# Mutating a minibinder against a Rieske domain protein

The target was a Rieske domain-containing protein from Cyanophyceae.

Target sequence: MTEFIKVTKLSAVSPGTMQVVEVGDIRLLLVNLDGEIYALATQCPHQDGPLEQGTLWGDKIECPWHHYLYDVRTGANVYPRNVYPSDLTELERDLQPVRCYLSRAIGDEIFVSIEGDSR

Starting binder: QSFAESEYGYRSPEYQRVFAEIIDEAVRRGYSREEAERLLREFRRFLREDDVPIPPSMLRYEFFRFARHLRAEAAAQ

The predicted pose of the binder on its target:
């Protein structure tokens, strides 16, 4: 059974913004896309850059260190994967997705699952 | 809605500014203005048709990489 933990209020995370929350010993990045909450790891999988210091471009988040771009909903590397050959093994190591956490907004409460799969 | 159509994507003022800077930079590098504008139209078409989000900070680098590849493909045919 997936455990959901209350982390903050939806009204505290305005649409088009992101906010760091701490759940136990884990730091999560909450992103509000048009009222839908997504939860991501704060560390860029490329070289651990701080995603919370990055920039949102609609539903894409840019890491400030090397400007890698990730899909907020899925964590997938969008850039530079979308401009490099997909068959290079070394690039796959550098192009790993950001870890996502299950998140829900119920009323004015945001819940996340720190055990959970991306969804 | 695609990145190309969003207000935070290629239609945004920040992206428009970078596209204009790319033309000026290409002219400084020896492209004619007409050729730079043609290559940028091709680049923007590629970005739109394949829904290829690139952050503003990397657009210049990717444009010139695209332009070099396009010329290399033309020469190989």
């Amino acid at each position: 059974m997936t455990e959901f933990i209350k982390v903050t209020k939806l009204s505290a995370v305005s649409p088009g913004t992101m906010q760091v929350v701490e759940v136990g010993d884990i730091r999560l990045l909450l992103v509000n896309l048009d009222g839908e909450i997504y939860a991501l790891a704060t560390q860029c999988p490329h070289q651990d850059g701080p995603l919370e210091q990055g920039t949102l471009w609609g539903d894409k988040i840019e890491c400030p260190w090397h400007h890698y771009l990730y899909d907020v909903r899925t964590g997938a590397n969008v850039y530079p994967r979308n401009v490099y050959p997909s068959d290079l093994t070394e690039l796959e190591r550098d192009l790993q997705p950001v870890r996502c956490y299950l998140s829900r907004a119920i009323g004015d409460e945001i819940f996340v699952s720190i055990e959970g799969d991306s969804r | 809605q695609s990145f190309a159509e969003s207000e935070y994507g290629y239609r945004s003022p920040e992206y428009q500014r970078v596209f204009a800077e790319i033309i000026d930079e290409a002219v400084r590098r020896g492209y004619s203005r007409e050729e730079a504008e043609r290559l940028l139209r091709e680049f923007r078409r590629f970005l739109r048709e394949d829904d290829v989000p690139i952050p503003p900070s990397m657009l210049r680098y990717e444009f010139f990489r695209f332009a070099r590849h396009l010329r290399a493909e033309a020469a190989a045919q």

All structures and binding outcomes described here were computed, and none was measured.

## M58A and H69A

With M58A and H69A in place, the binder was predicted to bind far worse than the starting design, the first reference. Binder Met58 had rested against target His67 and Tyr79, while binder His69 had no consistent partner. The candidate could not be placed reliably, perhaps because alanine was too short to cover those two rings.

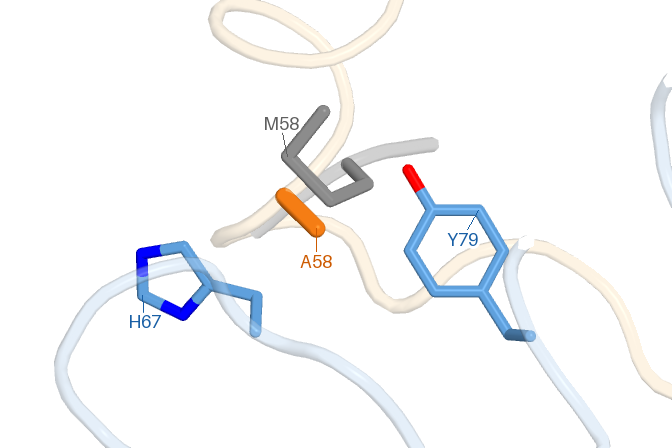
M58A beside target His67 and Tyr79, with the old side chain gray, the new one orange and target residues blue. The close-ups each come from a single predicted structure, whose polar contacts are dashed; only those that persist from model to model count as bonds in the text.

## E14M and P55L

In silico, E14M and P55L sharply lowered predicted affinity. Binder Glu14 had touched target Trp57, and the loop residue Pro55 had nestled among target Glu62, Leu69 and Tyr79. No dependable complex emerged. Leucine may have fitted poorly where the compact, rigid proline had sat.

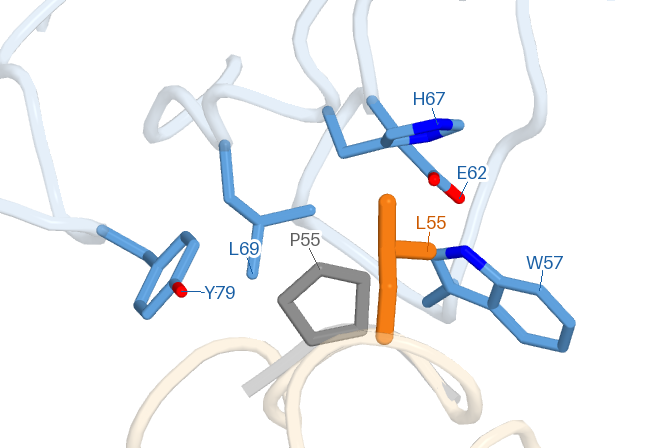
P55L overlaid on the reference pose, near target Glu62, Leu69 and Tyr79.

## E7P and P53A

Checked computationally, E7P with P53A looked like an upgrade. Binder position 7 made no lasting contact before or after. Ala53 gave up proline's contact with target Val78 but kept the backbone hydrogen bond to target Asn82. These contacts did not explain the gain. The candidate became the reference.

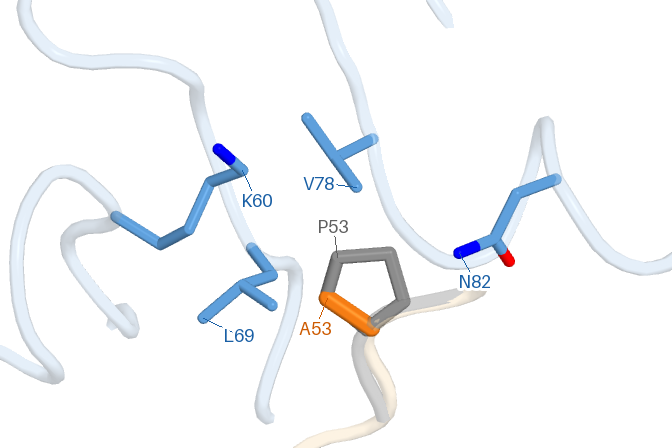
P53A with target Lys60, Leu69, Val78 and Asn82.

## Y15G and I54W

With Y15G and I54W, modelled binding was much weaker. Binder Tyr15 had lain against target Trp57, and Ile54 against target Tyr79 and Val83. The new arrangement was uncertain: glycine removed an aromatic contact and may have loosened the first helix, while tryptophan may have crowded the loop.

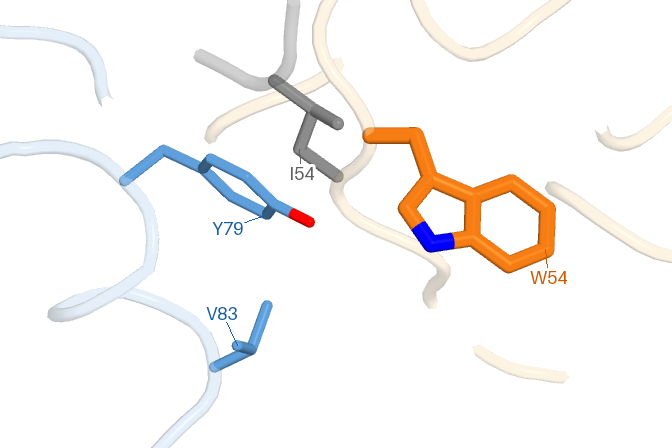
I54W with target Tyr79 and Val83.

## Y8R, P55D and R65M

Y8R, P55D and R65M were expected to reduce affinity greatly. Binder Tyr8 had touched target Gly58, Pro55 had met target Glu62, His67, Leu69 and Tyr79, and Arg65 had hydrogen-bonded to the backbone of target Val83. No reliable pose remained. One possible cause was repulsion between the new aspartate and target Glu62.

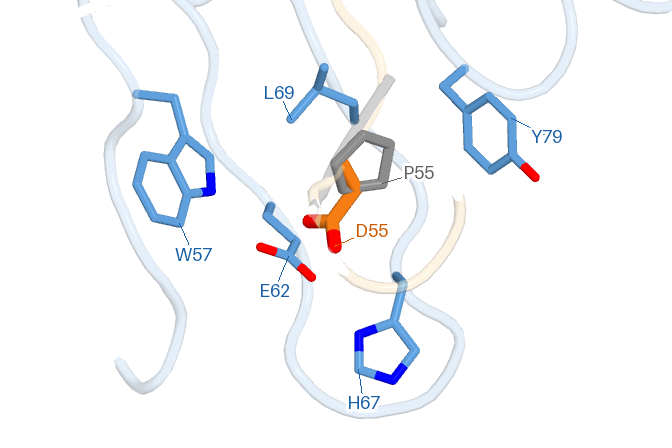
P55D overlaid on the reference pose, near target Glu62, His67, Leu69 and Tyr79.

## E5D, Y8G and A72E

In the model, E5D, Y8G and A72E amounted to an improvement. Where binder Tyr8 had leaned on target Gly58, Gly8 formed a hydrogen bond with it, backbone to backbone. Glycine's flexibility may have allowed this approach. Binder positions 5 and 72 stayed without steady contacts, though they could have contributed indirectly. All three mutations were carried forward.

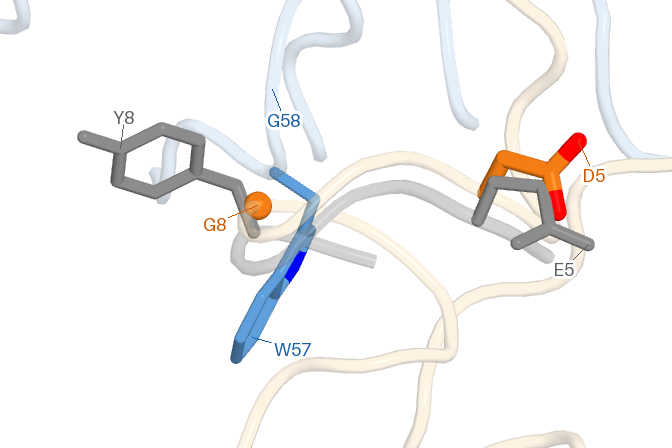
Y8G and E5D with target Trp57 and Gly58.

## I54A, P56I and S57A

Carrying I54A, P56I and S57A, the binder was predicted to bind far more weakly. Its Ile54 had contacted target Tyr79 and Val83, Pro56 had met target Trp57, and Ser57 had hydrogen-bonded to target Glu62 and His67. The alanines removed nonpolar bulk and a hydroxyl, which may explain why no convincing complex formed.

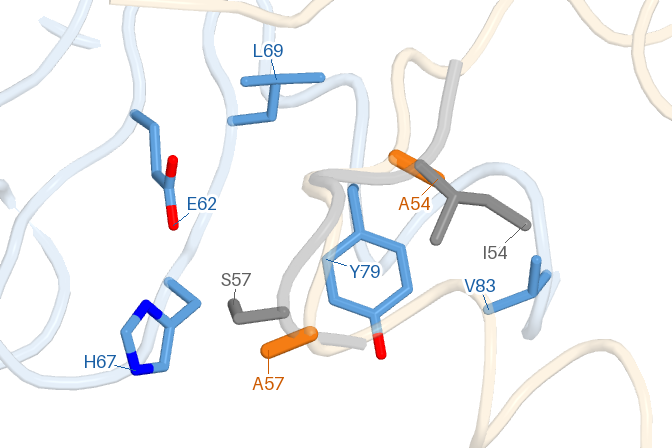
S57A and I54A overlaid on the reference pose, near target Glu62, His67, Tyr79 and Val83.

## Y15V and L39F

In silico, Y15V and L39F lowered expected affinity. Binder Val15 lost tyrosine's contact with target Trp57, while position 39 in the second helix stayed off the interface. Binder Glu14 also left Trp57, and the Gly8 bond to target Gly58 disappeared, suggesting that the aromatic ring had helped seat this region.

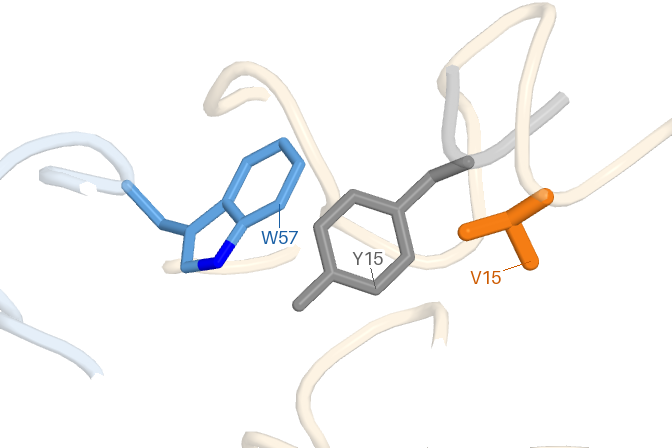
Y15V with target Trp57.

## A4Q and Y15V

When modelled, A4Q with Y15V looked like a large downgrade. Binder position 4 had no regular partner in either form. Val15 again failed to engage target Trp57, and the bond to target Gly58 was again lost. The repetition implicated Y15V, although it was never tested alone.

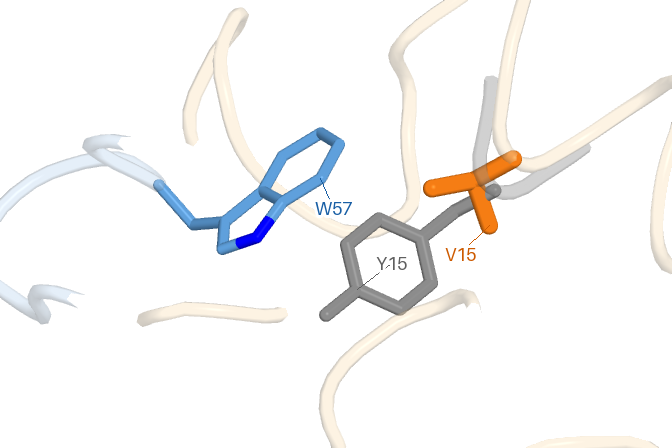
Y15V beside target Trp57.

## S6N and E62L

With S6N and E62L in place, predicted binding fell steeply. Binder Ser6 had only grazed target Gly58, but binder Glu62, in the third helix, had hydrogen-bonded to target Tyr79 and pressed against it and Val83. Leucine's side chain could not form that bond, a possible reason the candidate found no clear placement.

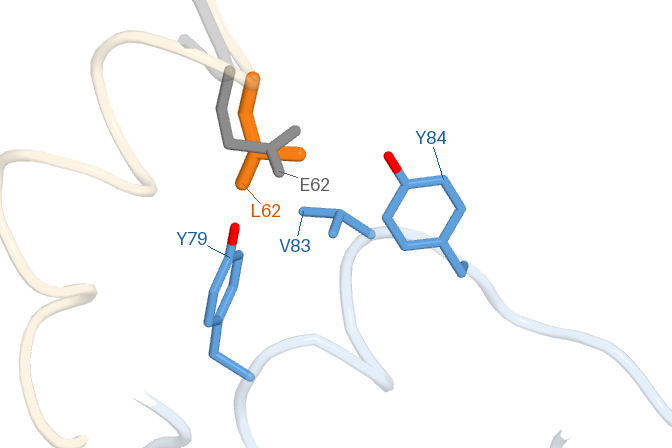
E62L overlaid on the reference pose, near target Tyr79, Val83 and Tyr84.

## A53F, E62A and A67V

A53F, E62A and A67V were computed to weaken affinity severely. In this reference, binder Ala53 touched target Lys60, and Ala67 had no stable contact. The complex became uncertain. Phenylalanine may have been too bulky for the loop, and truncating binder Glu62 again removed a hydrogen-bond partner for target Tyr79.

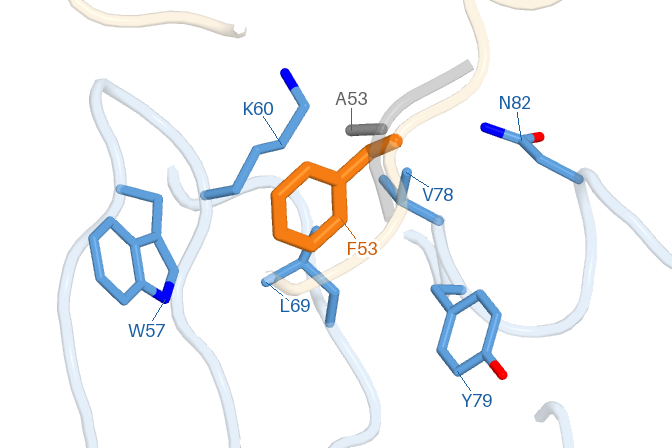
A53F overlaid on the reference pose, near target Lys60, Val78 and Asn82.

## A53E and R65V

Checked in silico, A53E with R65V was a major predicted setback. Binder Ala53 had adjoined target Lys60, so glutamate might have offered a salt bridge, yet no trustworthy pose resulted. Valine could not replace the bond from binder Arg65 to the backbone of target Val83, and its branching may have destabilized the third helix.

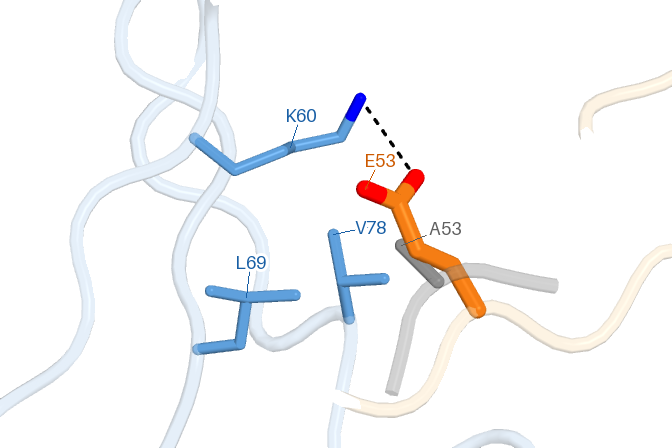
A53E with target Lys60, Leu69 and Val78.

## I54L and P56M

With I54L and P56M, the binder was predicted to bind better. Its Leu54 kept contact with target Tyr79 but not Val83. Met56 still lay against target Trp57 and added a backbone hydrogen bond to target Glu62. Proline lacks an amide hydrogen, so replacing it probably supplied the donor. The pair, never tested separately, entered the reference.

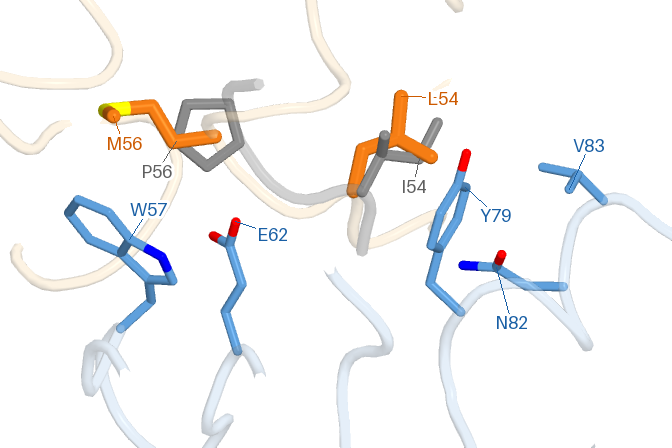
I54L and P56M with target Trp57, Glu62, Tyr79 and Val83.

## A53S and E62Q

In silico, A53S and E62Q cut expected affinity sharply. Binder Ala53 had bonded through its backbone to target Asn82, and binder Glu62 had bonded to target Tyr79. Both replacements could in principle keep such bonds, yet the candidate lacked a credible pose. Neutral glutamine may have been a poorer acceptor than the carboxylate.

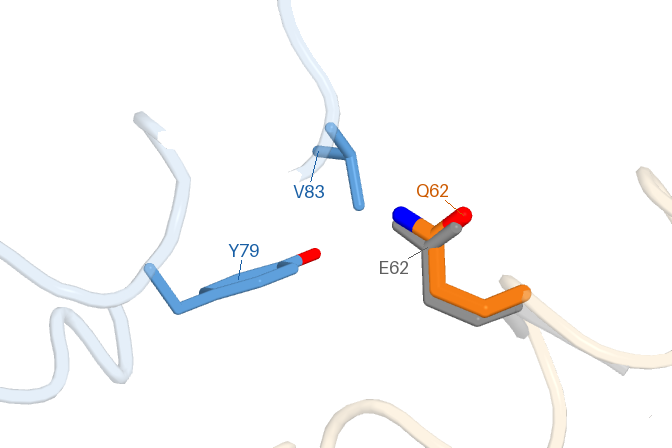
E62Q overlaid on the reference pose, near target Tyr79 and Val83.

## V52I and E62D

Once modelled, V52I with E62D looked like a severe downgrade. Binder position 52 lost its glancing contact with target Asn82. The binder sat differently, with Asp62 touching and hydrogen-bonding to target Tyr84 instead of Tyr79. Since the charge was preserved, glutamate's extra reach may have mattered.

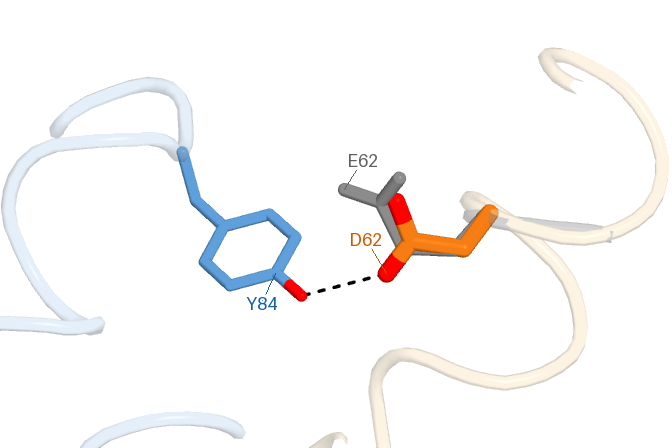
E62D near target Tyr84, with the reference binder overlaid on the new pose.

## Y15D and M56I

With Y15D and M56I in place, computed binding was far poorer. Binder Tyr15 and Met56 had both contacted target Trp57, and no secure placement survived their replacement. Aspartate probably suited the indole ring poorly, and β-branched isoleucine may have fitted less well than flexible methionine.

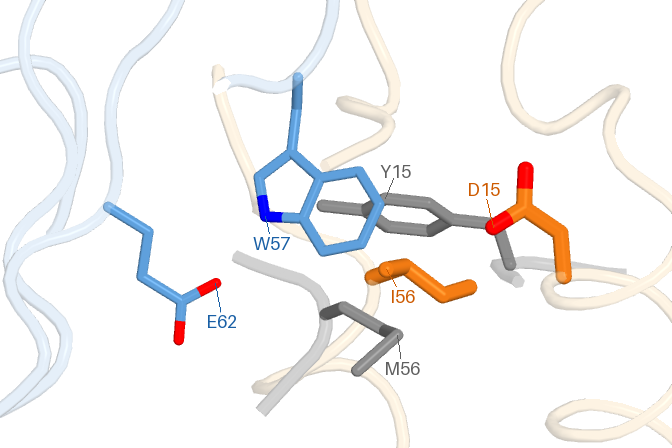
M56I and Y15D overlaid on the reference pose, near target Trp57 and Glu62.

## The final design and what the target favored

The best design combined E7P, P53A, E5D, Y8G, A72E, I54L and P56M. It was predicted to bind far better than the start, with a confidently modelled interface.

Final binder: QSFADSPGGYRSPEYQRVFAEIIDEAVRRGYSREEAERLLREFRRFLREDDVALPMSMLRYEFFRFARHLREEAAAQ

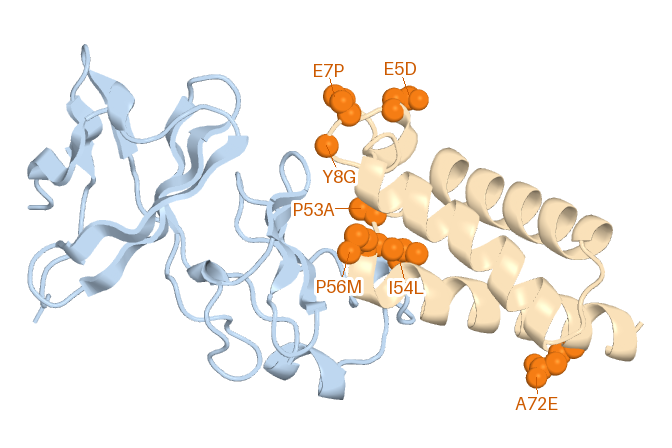
The final complex, with the target pale blue, the binder pale orange and side chains changed from the start as orange spheres.

The predictions favored covering two aromatic target residues. Trp57 was met by binder Phe3, Glu14, Tyr15 and Met56, with an aromatic ring apparently preferred at 15. Tyr79 was met by a medium-sized aliphatic residue at binder position 54, compact Pro55, long nonpolar Met58 and hydrogen-bonding Glu62.

They also favored backbone hydrogen bonds from binder Gly8, Ala53 and Met56 to target Gly58, Asn82 and Glu62, respectively, with the small, polar binder Ser57 also bonding to that glutamate.

Because mutations always came in groups, the warnings remained inferences. In the binder, the predictions argued against replacing Tyr15, Pro55 or Glu62, even conservatively in the last case. They also disfavored candidates with very small or very large residues at 54, isoleucine at 56, alanine at 57 or 58, or a nonpolar residue in place of Arg65.